# Fitting a nanobody to a DUF2623 family protein

A phenylalanine on one of the target's helices offers its ring to a binder, amid a hydrophobic patch bordered by acidic side chains. The target is a DUF2623 family protein from Burkholderiaceae, and the binder is a nanobody. Every structure and binding change described here is a computational prediction rather than an experimental observation.

Target sequence: MTQRTNMATTLFEVGFQAGLDADEAPDAFDMSRYKQHYVLGFVVGRSIVESGQRASRMAGAAMAGELGARYSLPLDLLLVELEFSLEQKEKVRSSYEKITEGAKNG

Starting nanobody: QVQLVESGGGLVQAGGSLRLSCAASGSTFSDLAMGWYRQAPGKQRDFLAVISSDGSKFYADSVKGRFTISRDNAKNTAYLQMNSLKVEDTAVYYCAAYEFGGRTQRYWGQGTQVTVSS

Computed backbone of the complex, before any changes:
């Protein structure tokens, strides 16, 4: 394996392919062993699959927010790394906050 | 089966710009996600960008701010606009398409050569 010019980008790519290929999203415990950029890649891959499988324009954004919160990715990282429309960004935020608010109550 | 044909590659000076095109057939294009990868000689094929069916986009850190992925569903075509090109961007560039169903299936184009001279 030759050297890489950006290690974070490589972890994104491995996670991204895993997210595209997965049958289901792992729980937060299983995902906790992975580094942040792998987890981000996974969430991106799952978001794209969800967008392709649903009629709703917001389905991918909702998935990104939900999984991002469950896997403890910073919200700012999600919004910087994924280029969403303003409407989609609002959906990411609301879906993210729904999970973090639920965790406080649990 | 999805078929993909890249075009727009060539020789360009460092600092220049180039736009790649990827024409898709064999599936409903608006349902596909589209991606771009590249492979330099002796290296792994690297992810660059993806655009979902709903238009959301993601970029590898190495090209963020310089490359823009887009799609034109009326023309069944995805694009990669490459600005501020560097010699290290020299590679064969591949289009990918992702078809969703029970399992995600990925399709590749033949590749188009981009060469950036100093």
């Amino acid at each position: 394996m030759t050297q890489r010019t950006n290690m974070a980008t490589t972890l994104f790519e491995v996670g991204f392919q895993a997210g595209l290929d997965a049958d289901e999203a792992p729980d937060a415990f299983d995902m906790s062993r992975y580094k942040q950029h792998y987890v981000l890649g996974f969430v991106v891959g799952r978001s794209i699959v969800e967008s392709g499988q649903r009629a709703s324009r917001m389905a991918g954004a909702a998935m990104a927010g939900e999984l991002g919160a469950r896997y403890s990715l910073p919200l700012d990282l999600l919004l910087v790394e994924l280029e969403f429309s303003l409407e989609q960004k609002e959906k990411v935020r609301s879906s993210y906050e729904k999970i973090t608010e639920g965790a406080k109550n649990g | 089966q999805v078929q993909l044909v890249e075009s727009g590659g060539g020789l360009v000076q460092a600092g220049g710009s180039l736009r790649l095109s990827c024409a898709a057939s064999g599936s409903t294009f608006s349902d596909l996600a589209m991606g771009w990868y590249r492979q330099a000689p002796g290296k792994q094929r690297d992810f660059l960008a993806v655009i979902s069916s709903d238009g959301s986009k993601f970029y590898a850190d190495s090209v963020k701010g310089r490359f823009t992925i887009s799609r034109d569903n009326a023309k069944n075509t995805a694009y990669l606009q490459m600005n501020s090109l560097k010699v290290e961007d020299t590679a064969v560039y591949y289009c990918a398409a992702y078809e969703f169903g029970g399992r995600t299936q990925r399709y590749w184009g033949q590749g188009t050569q981009v060469t950036v001279s100093s």

Numbering runs sequentially along each chain and follows no antibody scheme. At the start, the binder's F47, V50, F58, Y98 and F100 cover a patch that includes target F12, F16, L20, V44 and I48. Each variant is made from, and compared with, the best design so far, called the template.

## Y59K

Q: What does Y59K do in CDR2?

A: It is predicted to be tolerated. The tyrosine only grazes target E81 and E83, while lysine forms a salt bridge with E83. That bridge brings no evident benefit, perhaps because water competes for both charges, so the template stands.

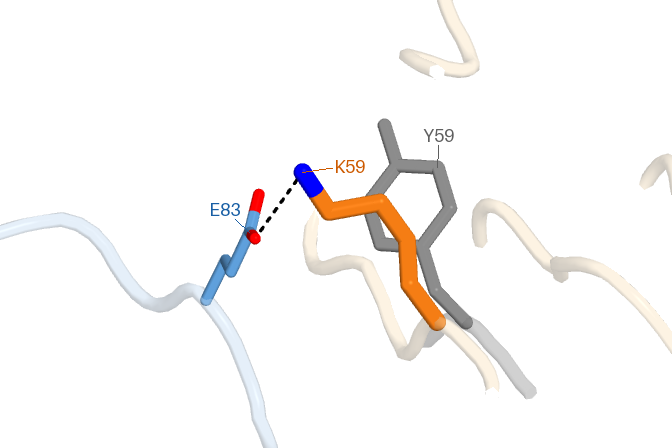
Y59K beside target E83, with the old side chain gray, the new one orange and the target residue blue. Here and below, any dashes link polar atoms that lie close in one sampled model; the text follows the consensus of the predictions, so the two can differ.

## G101L

Q: How does G101L fare in CDR3?

A: Predicted binding hardly changes, and glycine stays. It brushes target Q53, whereas leucine finds no lasting partner. Hydrogen bonds appear from binder S53 to target S51 and from the binder's G102 backbone to target Q53, without a net advantage.

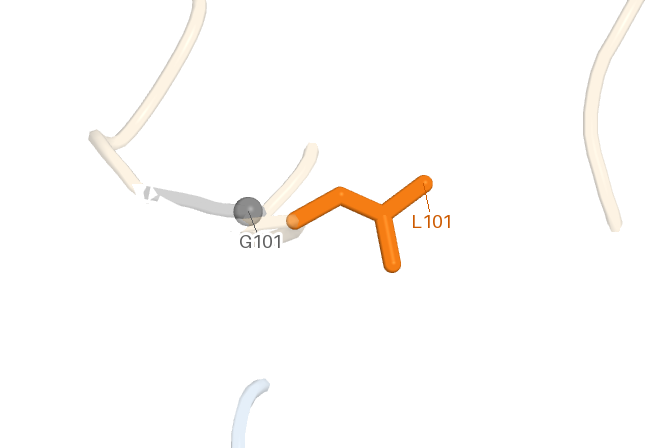
G101L, with no target residue near enough to draw.

## K57Y and R103K

Q: What follows from combining K57Y in CDR2 with R103K in CDR3?

A: A large predicted loss. In the template, binder K57 lies against target E83, their backbones hydrogen-bonded, while binder R103 has no stable partner. The variant cannot be placed reliably on the target, so contacts cannot explain the loss or assign it to either replacement.

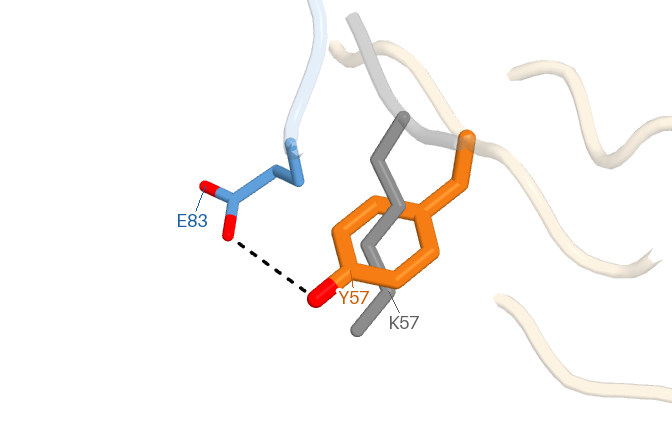
K57Y with target E83.

## R106Q

Q: What is the effect of R106Q in CDR3?

A: It is predicted to be strongly advantageous and enters the template. Both side chains hydrogen-bond to target Q17, so the benefit may come from shedding arginine's charge or bulk. Elsewhere, binder S53 and the backbone of binder D54 gain hydrogen bonds to target S51.

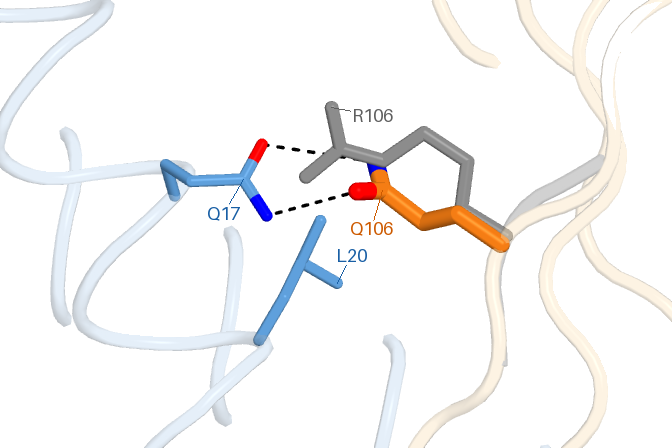
R106Q with target Q17 and L20.

## T104K

Q: And T104K, in the same loop?

A: It is predicted to be very harmful. Threonine rests on target L20 and hydrogen-bonds to its backbone. Lysine reaches instead to the backbones of target D21 and A22, bringing its charge near target R46. Repulsion and the lost fit against L20 are plausible causes.

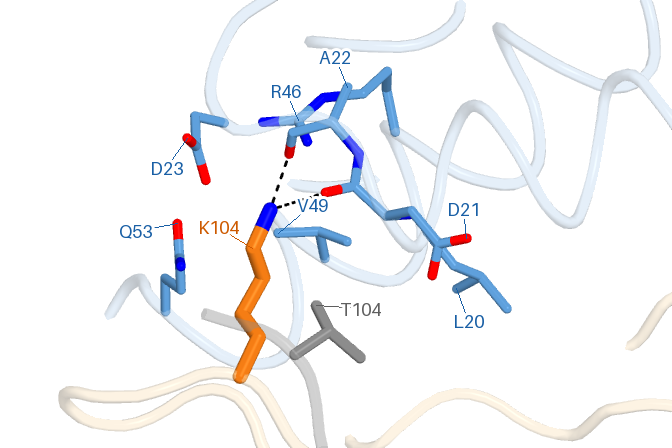
T104K among target L20, D21, A22 and R46.

## S53N

Q: Does S53N in CDR2 change anything?

A: It gives a predicted gain and is carried forward. Serine hydrogen-bonds to both the backbone and side chain of target S51. Asparagine keeps the side-chain bond and also nestles against that residue, suggesting a closer fit. Binder D46 gains a hydrogen bond to target T9, although binder D54 loses its backbone bond to target S51.

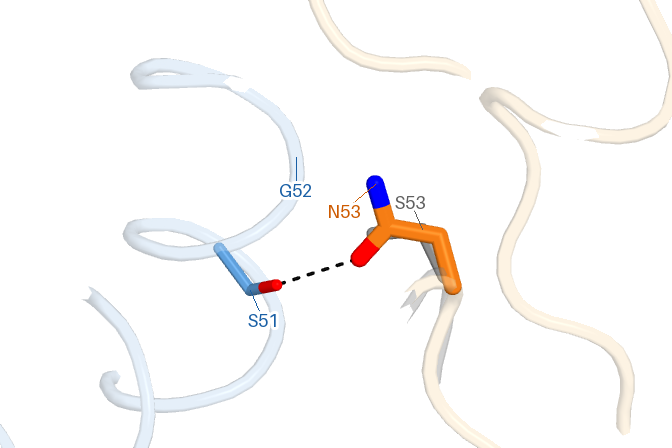
S53N with target S51 and G52.

## S52N and R103K

Q: What about S52N in CDR2 together with R103K?

A: The pair is predicted to be damaging. Asparagine presses on target I48, which serine only skims, while lysine gives up the salt bridge that arginine now makes with target D23. Hydrogen bonds from binder D46 to target T9 and binder D54 to target S51 also disappear. Either replacement could be responsible.

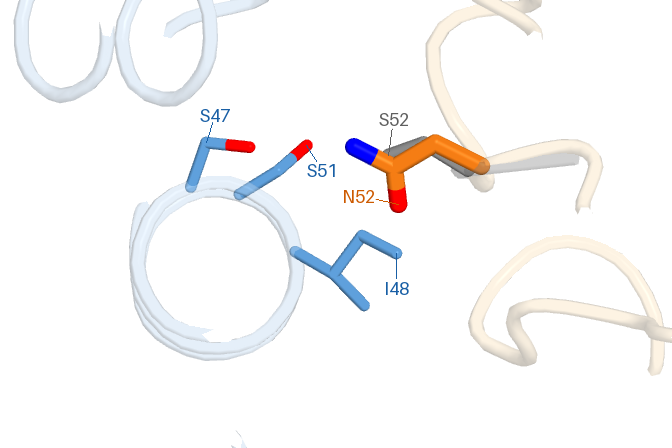
S52N with target S47, I48 and S51.

## K57T

Q: How does the interface respond to K57T?

A: With a predicted loss. Threonine preserves the backbone pairing with target E83 and adds a hydrogen bond to it, but lacks lysine's packing. A long, positive side chain may suit this acidic loop better.

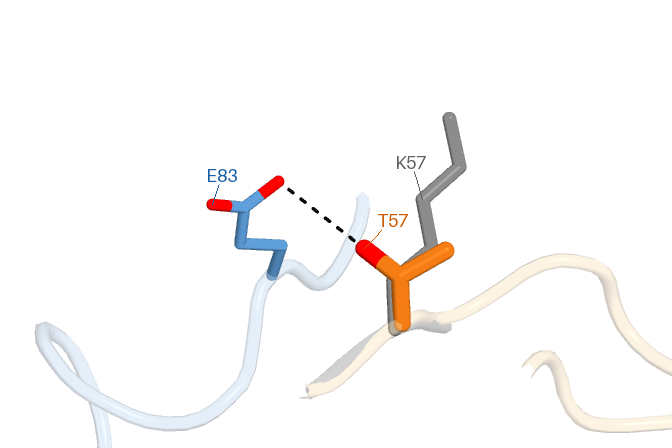
K57T with target E83.

## Y98F

Q: What happens when Y98F removes a hydroxyl from CDR3?

A: The replacement is predicted to be harmless, though it is not adopted. Tyrosine lies against target F16 and L20, and phenylalanine keeps the L20 contact. The hydroxyl appears dispensable.

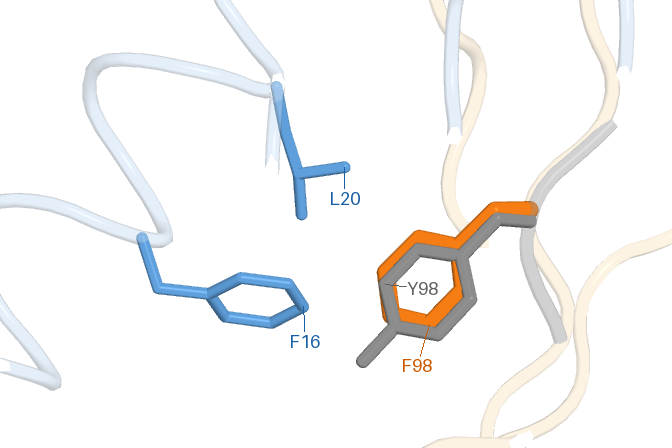
Y98F with target F16 and L20.

## S52A and S56G

Q: What comes of trimming CDR2 with S52A and S56G?

A: Together they are predicted to be helpful, and both join the template. Alanine, like serine, only grazes target I48, while glycine retains little of the old side chain's packing on target F84. These contacts do not explain the gain, and neither replacement can be credited alone.

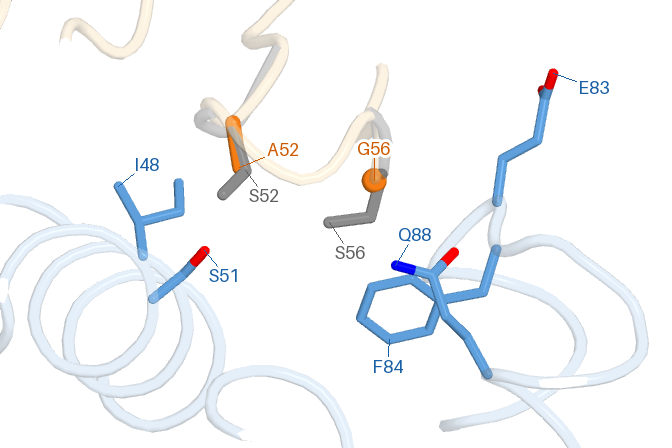
S52A and S56G with target I48, S51, E83 and F84.

## R103L

Q: Does R103L alter the picture?

A: It is predicted to be tolerated, and the template is unchanged. Leucine scarcely reaches target D23, so arginine's salt bridge goes, as does the hydrogen bond between binder Q106 and target Q17. Neither seems essential.

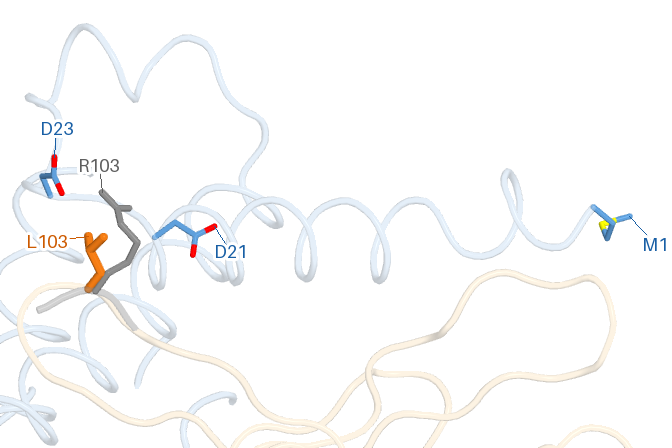
R103L with target M1, D21 and D23.

## D54Y

Q: What does D54Y bring to CDR2?

A: A large predicted loss. Aspartate hydrogen-bonds to target S51 and, through its backbone, to target Q88. Tyrosine trades these bonds for packing against target A55 and R57, and the binder shifts on the target. The ring may be too bulky for the original arrangement.

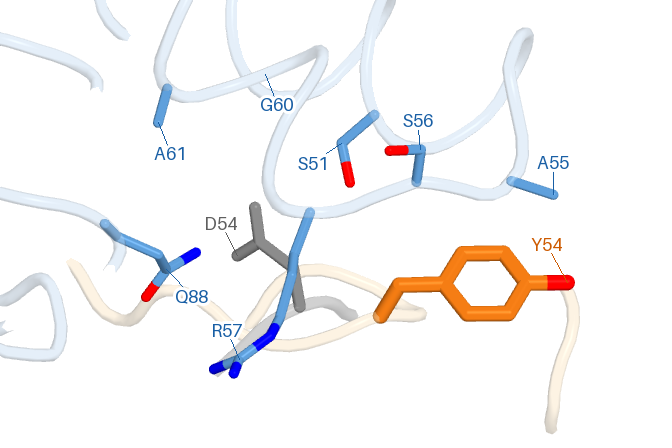
D54Y among target S51, A55, R57 and Q88.

## F100V

Q: How does CDR3 take the smaller side chain of F100V?

A: The predicted effect is neutral, so phenylalanine remains. Its ring covers target I48, V49 and G52, while valine covers target V49, G52 and Q53. Binder A33 now meets target I48, which may compensate.

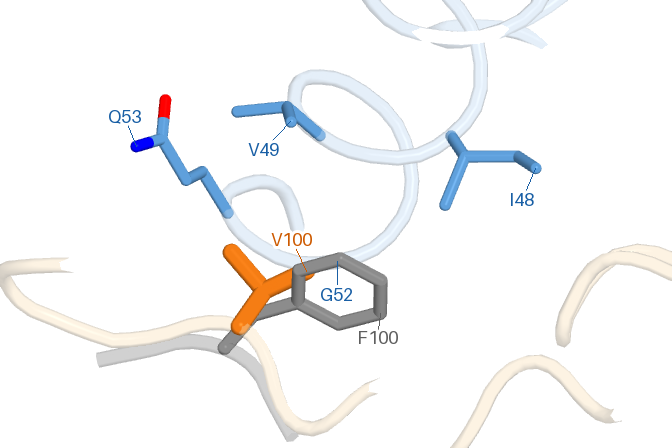
F100V with target I48, V49, G52 and Q53.

## Q106V

Q: Where does Q106V lead?

A: It is predicted to be harmless, without displacing the template. Valine loses glutamine's hydrogen bond to target Q17 and makes no persistent contact. This supports the idea that the earlier gain here comes from removing arginine.

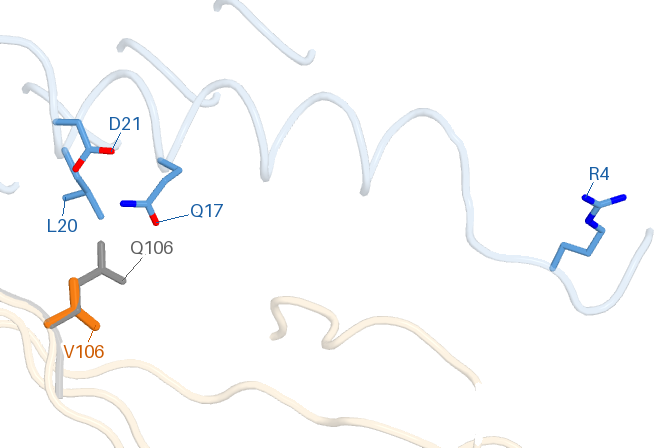
Q106V with target R4, Q17, L20 and D21.

## R103G

Q: What if R103G removes a side chain altogether?

A: Predicted binding is about the same, and arginine is kept. Glycine has no steady partner to replace the salt bridge with target D23, again suggesting that the bridge contributes little.

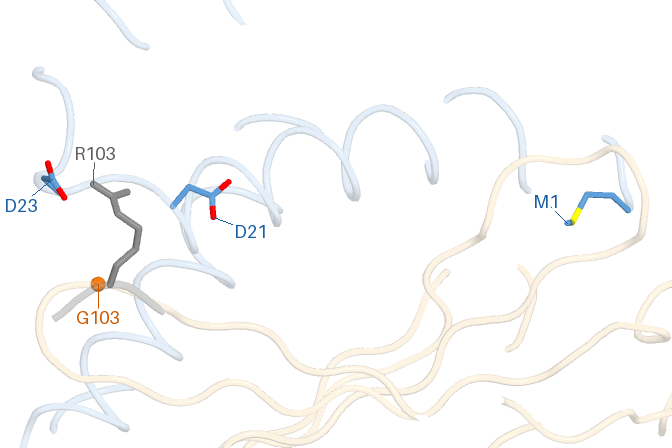
R103G with target M1, D21 and D23.

## F100Y

Q: What does the added hydroxyl of F100Y do?

A: It is predicted to be harmful. Tyrosine keeps the packing on target I48, V49 and G52 and adds a hydrogen bond to the I48 backbone. That bond may not repay the cost of stripping water from a hydroxyl on this hydrophobic surface.

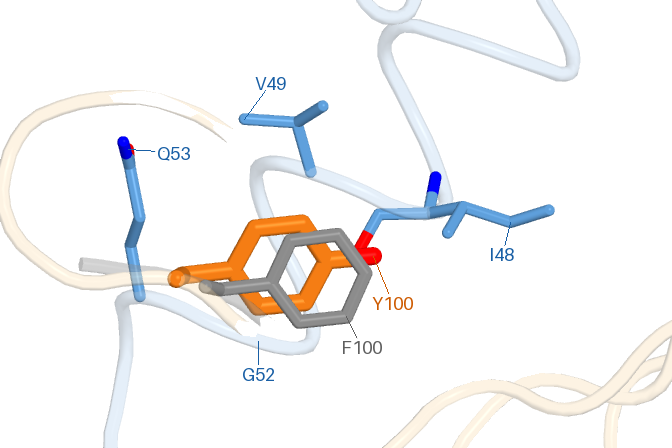
F100Y with target I48, V49, G52 and Q53.

## R103K

Q: How does R103K behave alone?

A: It is predicted to be tolerated but is not carried forward. Lysine loses the bridge to target D23 and settles on no other partner. This casts suspicion on K57Y and S52N in the earlier pairs, although those variants have different templates.

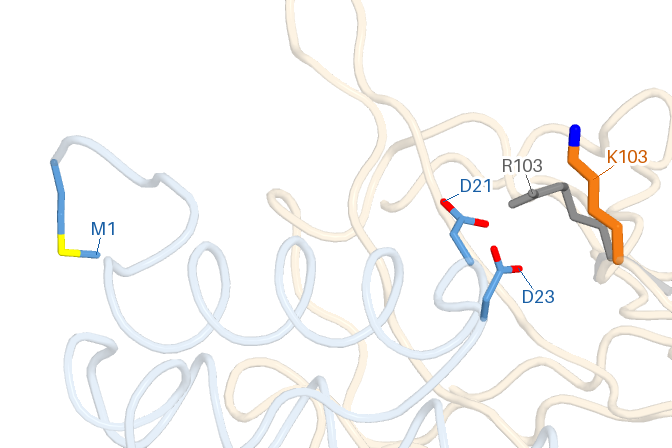
R103K with target M1, D21 and D23.

## D54E and F58M

Q: What results from D54E with F58M, both in CDR2?

A: They are predicted to be severely damaging. Glutamate keeps the hydrogen bond to target S51 and leans on target R57, but the backbone bond to target Q88 is gone. Methionine retains phenylalanine's contacts with target F12, V44 and E81 while exchanging L40 for L82. The longer acid, the missing ring or both could be responsible.

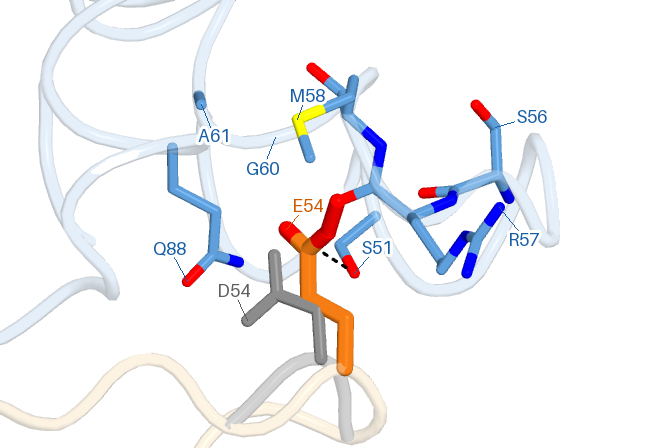
D54E among target S51, R57 and Q88.

## K57Y and T104F

Q: How do K57Y and T104F fare together?

A: The predicted loss is large. Tyrosine maintains lysine's backbone pairing and packing with target E83. Phenylalanine rests on target L20 but lacks threonine's hydrogen bond to that backbone. T104K also loses this bond, which hints that it matters, but K57Y is never tested alone and may contribute too.

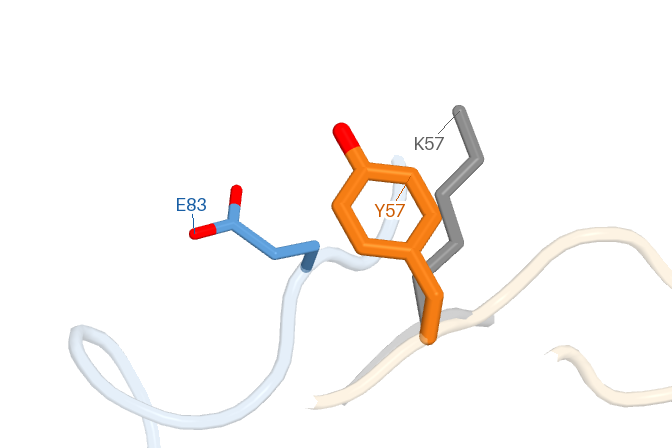
K57Y with target E83.

## The design with S52A, S53N, S56G and R106Q

The best design carries these four replacements and shows a large predicted gain over the start, with a confidently modelled interface.

Final nanobody: QVQLVESGGGLVQAGGSLRLSCAASGSTFSDLAMGWYRQAPGKQRDFLAVIANDGGKFYADSVKGRFTISRDNAKNTAYLQMNSLKVEDTAVYYCAAYEFGGRTQQYWGQGTQVTVSS

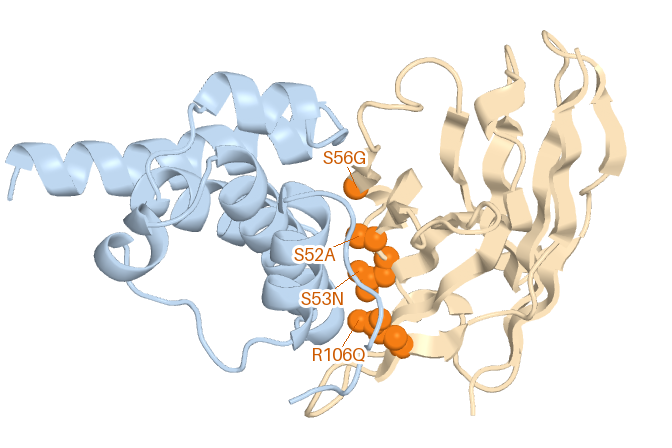
The whole final complex, with the target pale blue, the binder pale orange and side chains that differ from the start as orange spheres.

## What this target wants from a binder

The predictions favor hydrophobic cover for the target's helices. Binder F47, V50 and Y98 gather around target F16, binder F58 lies against target F12, L40 and V44, and binder F100 covers target I48, V49 and G52. Position 98 accepts phenylalanine or tyrosine, while position 100 prefers phenylalanine or valine to tyrosine. The case for binder F47, V50 and F58 rests mainly on contacts, since none is replaced alone.

Around this core, the predictions favor closely fitting polar residues: binder N53 and D54 at target S51, binder K57 along target E83, and binder T104 at the backbone of target L20. Small residues at binder positions 52 and 56 are favored as a pair. Position 106 takes glutamine or valine, and position 103 accepts everything tried there singly.

The choices to avoid in the binder, by these predictions, are arginine at 106, lysine at 104, threonine at 57 and tyrosine at 54 or 100. An extra hydrogen bond or salt bridge is not enough by itself to improve predicted binding on this surface.